# A minibinder for a bacterial 3-keto-disaccharide hydrolase domain

Our target is a bacterial protein containing a 3-keto-disaccharide hydrolase domain.

Target sequence: MKKIVCFLCCLITGQLFAQESLLLLKQLVPVSVNLQAVTYKGKDAIRMTGLKKTRYTHELAILQNSSFTNGTIEVELSGDRLPDTDTSNRGFVGIAFRVEGSSDSLRRFDCFYLRPANGRAEDQLRRNHSTQYVSEPEYTWQRLRKENPGVYESYVDLVPGEWTKVKIVVKDRYARLYVNDASEPCLIVTDLKKSVSTGAVALWIGVGTEAYFRNLRITNE

The site is a broad surface, mostly loops with some helix and strand, mixing arginines with aromatic and aliphatic side chains. Against it we have a three-helix minibinder of 92 residues.

Starting design: GMTDDEVFKEYYNDDQDPDAHLTVAEKLLKQFLQLLKVFLDIVAEGLRRGRFTDEDFEVMSQLVRKMKKEYAGDKELMKIVRAMKAIVKALR

A model of the two together, with the target as the first chain:
């Protein structure tokens, strides 16, 4: 009877998702963040919030043994302003890659992140800042925008607190960001500012963000 | 020193626009020229190496399609976009 097979498939699928989130949690090294396995909008996920709220503190969850140079990073993520924080916070959430350094002061990485609050803003300028590339510490969004406006940032439709699928394709100094299974990248970076190197993959959040992550997959080339 | 709020406001003030003095038309043209420069840098590097990789072609093609979508309403800029597409085809 198909009912028994469907019931067993539902049970197995549910157990696999719960195991996947718990296994991911064990592999993450928190840097100035709280991490918790939760259910968010019907999906098992890692909840990530910040502990230290200064501009000098990177809020990361570094995936252990994630040696990455070139390849594809896929994840589902959600970002929104953490309640009771500055109302100008935009729920910044993203992925850092080629992460190196043993301390905050030595940390270096390339990063793509989303600004979900900008995705449907009335102001076109703000919408055009829905996605961002940075290379910490030398190439902040302020520097990149000042030197090359419109090159390292882009528009994509986003809703704060909703699940968004992210794919990042990295080859040497090229990196391309795809959102929600789009066939075209919404952001194309041709000159990653960090020298090509091998380093970790990390979950990344901005100040005052409540974020959720799931289904992190890394395909090395 | 600065408070955490002042630090965050300075570093996360997404409303900053270094081109606030420009008209919309000037901003669109500046953005177009920046994307064109990105494309031409790929071409120049490939010519310097004496070869183009599959990734070079994919990225150049993606840039062309992005600019075609964003500037479809500008007849003069679209002449340049069509020339960029022809360059990609010729280099294959």
């Amino acid at each position: 009877m198909k009912k028994i097979v469907c019931f067993l498939c539902c049970l197995i699928t549910g157990q696999l998702f719960a195991q996947e989130s718990l296994l991911l949690l064990k592999q993450l090294v928190p840097v100035s963040v709280n991490l918790q396995a939760v259910t968010y909008k019907g999906k098992d996920a890692i909840r990530m919030t910040g502990l230290k709220k200064t501009r000098y503190t990177h809020e990361l969850a570094i995936l252990q043994n994630s040696s990455f140079t070139n390849g594809t990073i896929e994840v589902e993520l959600s970002g929104d302003r953490l309640p009771d924080t500055d109302t100008s916070n935009r729920g910044f959430v993203g992925i850092a890659f080629r992460v190196e350094g043993s301390s905050d002061s030595l940390r270096r990485f390339d990063c793509f992140y989303l600004r979900p609050a900008n995705g449907r803003a009335e102001d076109q300028l703000r919408r055009n800042h829905s996605t961002q590339y940075v290379s910490e510490p030398e190439y902040t969004w302020q520097r990149l925008r000042k030197e090359n406006p419109g090159v390292y940032e882009s528009y994509v439709d986003l809703v704060p607190g909703e699940w968004t699928k992210v794919k990042i394709v990295v080859k040497d100094r090229y990196a391309r960001l795809y959102v929600n299974d789009a066939s075209e990248p919404c952001l194309i970076v041709t000159d990653l500012k960090k020298s090509v190197s091998t380093g970790a993959v990390a979950l990344w959040i901005g100040v005052g963000t409540e974020a959720y992550f799931r289904n992190l997959r890394i395909t090395n080339e | 020193g600065m408070t955490d709020d002042e630090v965050f406001k300075e570093y996360y003030n997404d409303d900053q626009d270094p081109d606030a003095h420009l008209t919309v038309a000037e901003k669109l043209l500046k953005q177009f020229l920046q994307l064109l420069k990105v494309f031409l840098d790929i071409v120049a590097e490939g010519l310097r190496r004496g070869r183009f990789t599959d990734e070079d072609f994919e990225v150049m093609s993606q840039l062309v399609r992005k600019m075609k979508k964003e500037y479809a309403g500008d007849k003069e800029l679209m002449k340049i976009v069509r020339a960029m597409k022809a360059i990609v085809k010729a280099l294959r």

All structures and binding effects here come from prediction, with no laboratory measurement behind them. Each step alters the incumbent, the best design so far, and is compared with it.

## 1. D5N

We begin with D5N, in the binder's first helix, and it is predicted to be neutral. Neither Asp5 nor Asn5 holds a steady contact with the target, which may be why the charge matters little. The starting design stays.

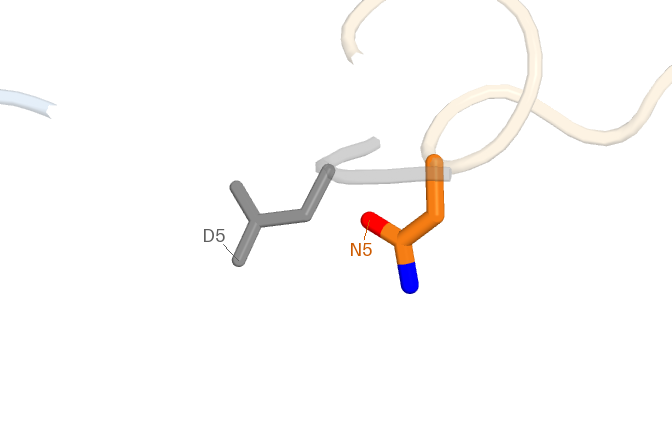
D5N, with the old side chain gray and the new one orange; target residues, blue in these close-ups, are too distant to appear here. Dashes in these pictures mark polar contacts in a single prediction; the description keeps to bonds found in a majority of the models.

## 2. D14E

With D14E, in the loop after helix 1, computed binding goes up. Asp14 forms salt bridges with the target's Arg90 and Arg115, while Glu14 pairs with Arg90 and Arg126. The pose shifts, bringing binder Val24 and Leu28 onto target Leu125. Perhaps the longer acid reaches the arginines while letting helix 2 settle. This becomes the incumbent.

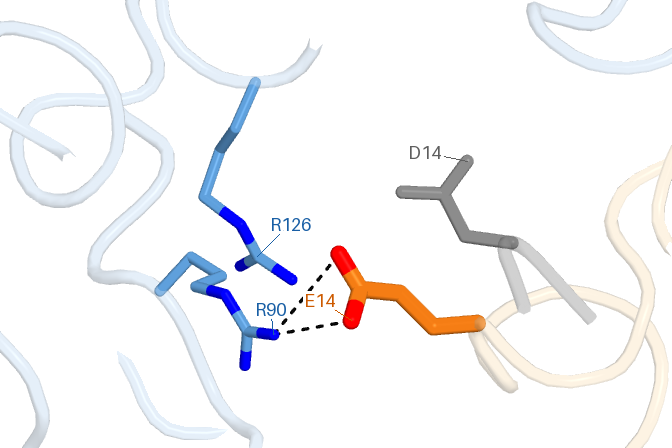
D14E beside target Arg90 and Arg126, with the old binder laid onto the new pose.

## 3. D4N and E14P

Together, D4N and E14P leave computed binding about level. In helix 1, residue 4 moves from the target's Thr54 to Val207. Pro14 gives up the salt bridges and only grazes Arg90 and Trp141. New contacts from binder Asp5 and Tyr11 might compensate, but those bridges are evidently not indispensable. We keep neither substitution.

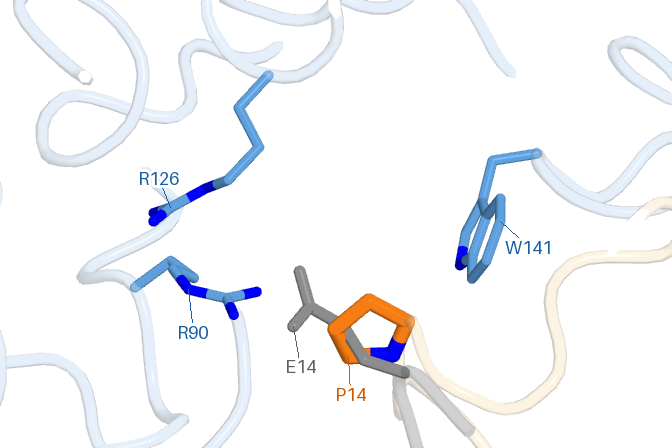
E14P with target Arg90, Arg126 and Trp141.

## 4. F8Y and K66A

The predicted effect of F8Y with K66A is strongly negative. In the incumbent, Phe8 rests against target Lys53 and Val207, while Lys66, in helix 3, hydrogen-bonds to the backbone of Gly150 and Glu153. The variant cannot be placed reliably. An ill-fitting hydroxyl or the missing amine could be responsible, and we discard both changes.

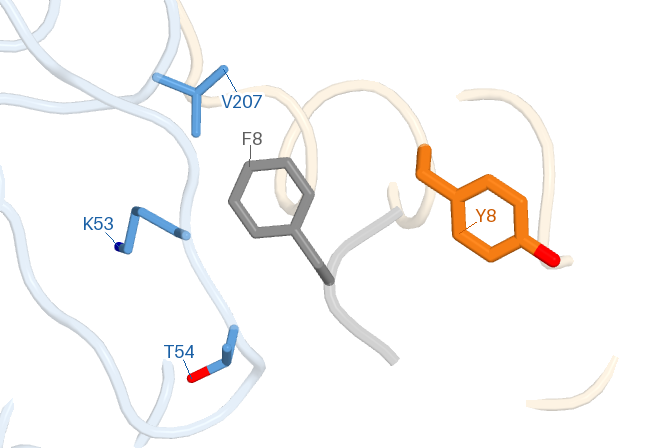
F8Y near target Lys53, Thr54 and Val207, with the variant laid onto the earlier pose.

## 5. L28Y

L28Y, in helix 2, scores about the same as the incumbent. Leu28 lies against the target's Leu125, and Tyr28 does too, adding Gln124. There seems to be room for a ring but little reward, so leucine stays.

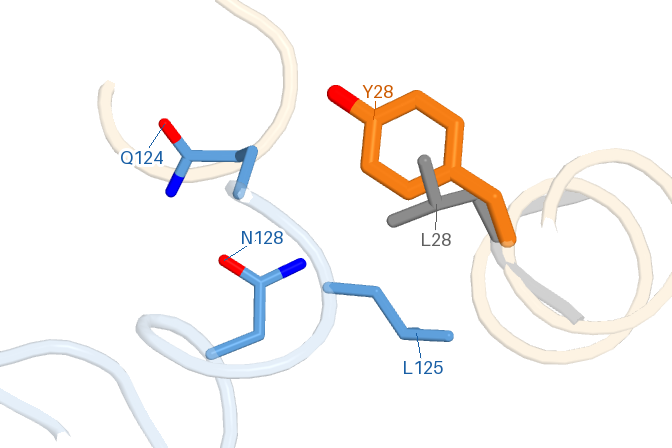
L28Y with target Gln124, Leu125 and Asn128.

## 6. D19E and E70Y

Next come D19E and E70Y, jointly predicted to be neutral. Loop residue 19 goes from no stable contact to brushing target Arg145 and Lys146. In helix 3, Tyr70 does what Glu70 does, touching Asn128 and Tyr155 and hydrogen-bonding to the Tyr155 backbone. Neither is carried forward.

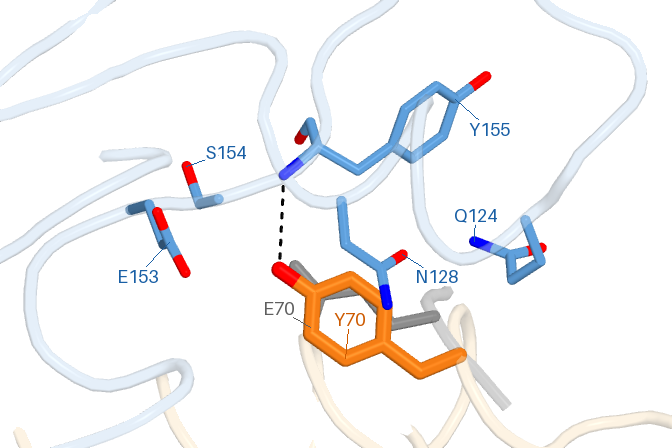
E70Y with target Gln124, Asn128, Glu153, Ser154 and Tyr155.

## 7. K27E

Reversing a charge in helix 2 with K27E makes no appreciable difference to computed binding. Both side chains lean on the target's Leu125, presumably through their carbon stems, leaving the charged tip unimportant. Lys27 remains.

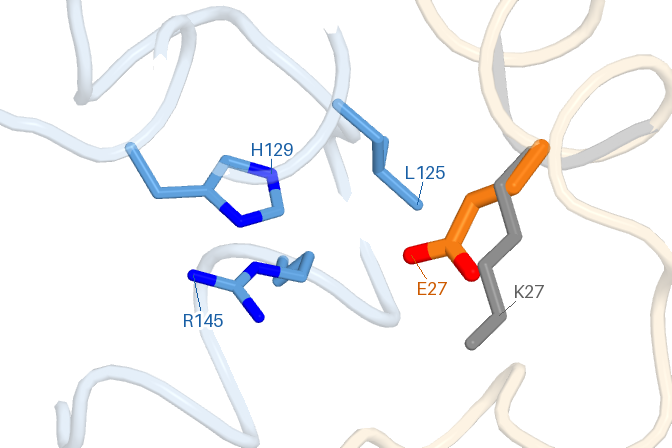
K27E with target Leu125, His129 and Arg145.

## 8. E70L

The E70L variant is predicted to bind more weakly. Leu70 still touches target Asn128, and its backbone bonds to Gln124, but the packing and hydrogen bond with Tyr155 are gone. Glutamate and tyrosine can both make that bond, so the likely problem is losing a polar group. We retain Glu70.

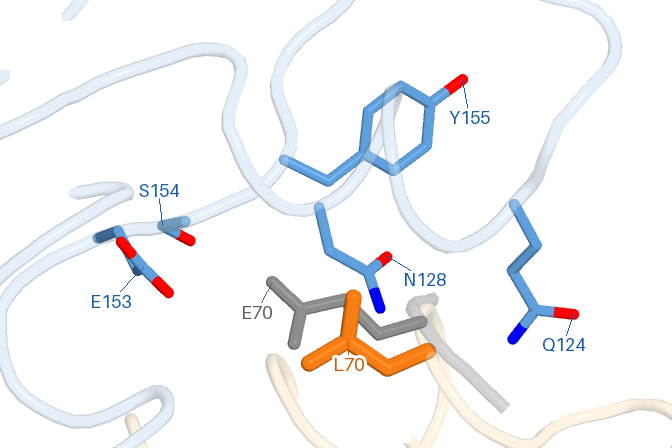
E70L with target Gln124, Asn128, Glu153, Ser154 and Tyr155.

## 9. Q31N and K69F

For Q31N with K69F, computed binding holds steady. In helix 2, the shorter Asn31 stays against target Pro149 and Gly150 but loses the hydrogen bond to His129. In helix 3, Phe69 keeps the packing on Tyr155 without lysine's bond to its backbone. Those bonds appear dispensable, and the incumbent stands.

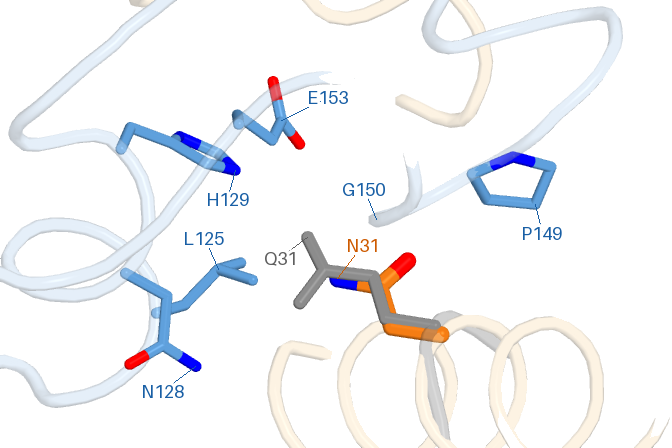
Q31N with target Leu125, Asn128, His129, Pro149, Gly150 and Glu153.

## 10. Q34T and K66Y

Combining Q34T and K66Y is predicted to be severely deleterious. Thr34, in helix 2, still touches target Asn148 and Pro149 but drops glutamine's hydrogen bond to Asn148. Tyr66 leaves the Gly150 and Glu153 backbone for Ser154 and Tyr155. As in step 4, suspicion falls on losing Lys66, though its partner substitution could contribute. Both are set aside.

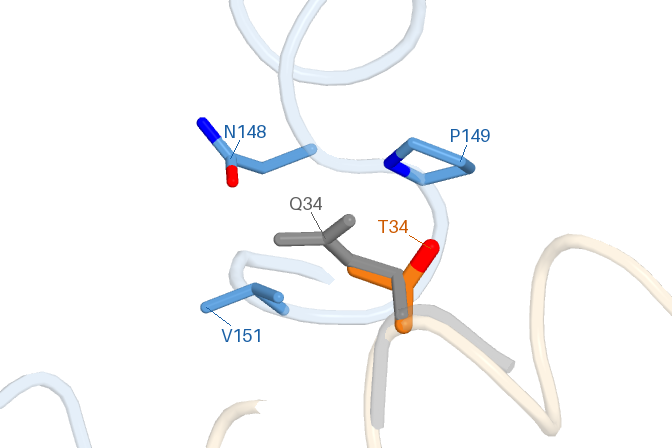
Q34T with target Asn148, Pro149 and Val151.

## 11. E70H

E70H scores level with the incumbent. His70 preserves glutamate's contacts with target Asn128 and Tyr155, including the bond to the backbone, and also touches Ser154. This suggests that hydrogen bonding matters more here than negative charge. Glu70 stays.

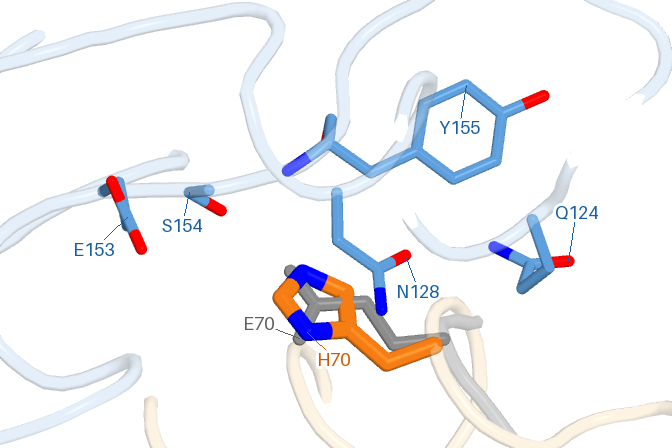
E70H with target Gln124, Asn128, Glu153, Ser154 and Tyr155.

## 12. D4Y and Q62Y

With D4Y and Q62Y, the design is predicted to bind more tightly. Where Asp4 touches only target Thr54, Tyr4 nestles among Lys53, Arg55, Tyr56, Glu59 and Val207 and hydrogen-bonds to the Thr57 backbone. Nearby, binder Met2 and Val7 now engage Tyr56.

In helix 3, Tyr62 keeps glutamine's packing on target Leu187 and Ile188, while its hydrogen bond moves from the backbone of Cys186 to that of Ile188. Tyrosine plausibly suits both places by offering a broad ring and a polar tip, but we cannot divide the credit. Both enter the new incumbent.

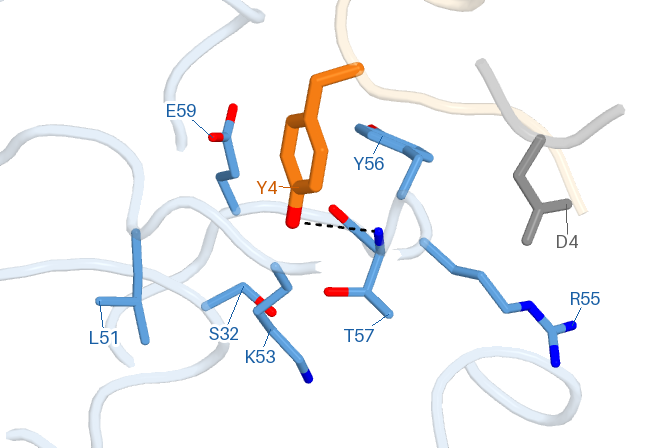
D4Y among target Ser32, Leu51, Lys53, Arg55, Tyr56, Thr57 and Glu59, with the old binder laid onto the new pose.

## 13. E55F

The predicted effect of E55F, in helix 3, is negligible. Phe55 keeps glutamate's contact with target Tyr174 and adds Thr190, but binder Glu58 and Val59 lose hold of Tyr174. Gain and loss may cancel, and we keep Glu55.

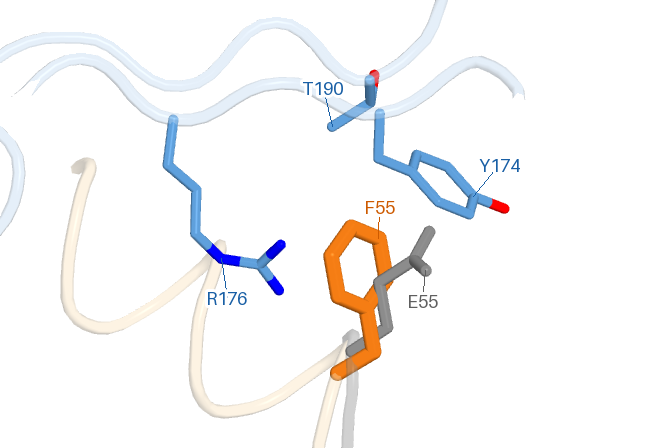
E55F with target Tyr174, Arg176 and Thr190.

## 14. Q31E and E70Q

Q31E with E70Q is predicted to be neutral. Like glutamine, Glu31 touches target Pro149 and Gly150. It gains a hydrogen bond to His129, possibly offset by its nearness to the negative Glu153. Gln70 reproduces glutamate's bonds to Ser154 and the Tyr155 backbone. Neither is adopted.

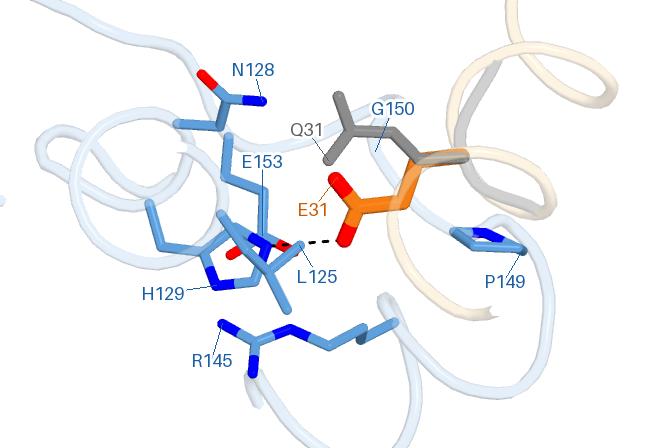
Q31E with target Leu125, Asn128, His129, Arg145, Pro149, Gly150 and Glu153.

## 15. V24M and K66E

With V24M and K66E, computed binding goes down sharply. In the incumbent, Val24 of helix 2 touches target Leu125, and Lys66 bonds to Ser154 and the Gly150 and Glu153 backbone. The variant has no trustworthy pose. A carboxylate cannot replace an amine as a donor to backbone carbonyls, which may explain this, though Met24 could also be at fault. We reject the pair.

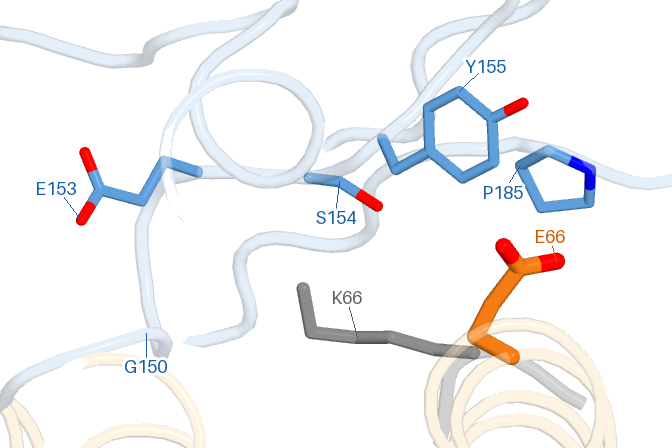
K66E near target Gly150, Glu153, Ser154, Tyr155 and Pro185, with the variant laid onto the earlier pose.

## What this target wants

The best design comes from step 12 and carries D4Y, D14E and Q62Y. It is predicted to bind far more tightly than the start, with a confidently modelled interface.

Final design: GMTYDEVFKEYYNEDQDPDAHLTVAEKLLKQFLQLLKVFLDIVAEGLRRGRFTDEDFEVMSYLVRKMKKEYAGDKELMKIVRAMKAIVKALR

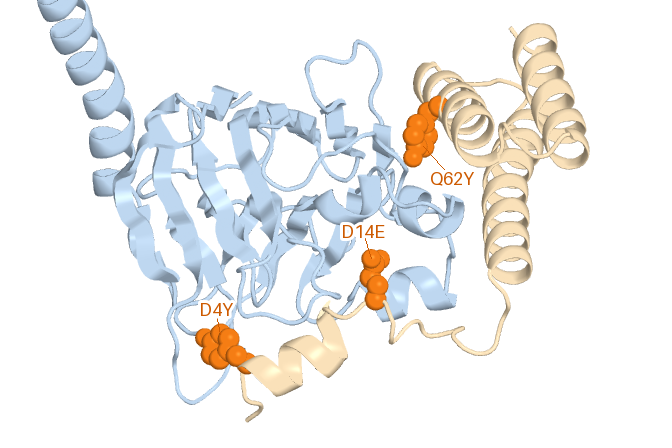
The final complex, target pale blue and binder pale orange, with side chains that differ from the start as orange spheres.

At the binder's N-terminal end, the predictions favor aromatics: Tyr4 beside the target's Lys53–Thr57 loop, with Phe8 and Tyr12 against Val207. They prefer glutamate to aspartate at 14, facing target Arg90, Arg115 and Arg145 in the final pose, although proline is tolerated alongside D4N. Binder residues 24, 27 and 28 offer nonpolar surface to target Leu125.

On helix 3, the predictions favor Tyr62, tested only with Tyr4, over the target's Leu187 and Ile188. Position 70 needs a side chain able to hydrogen-bond to the target's Tyr155 backbone, and leucine there is best avoided. Above all, they argue for keeping Lys66 against the target's Gly150–Ser154 loop: every design lacking it is predicted to bind far more weakly, although each also carries a second substitution.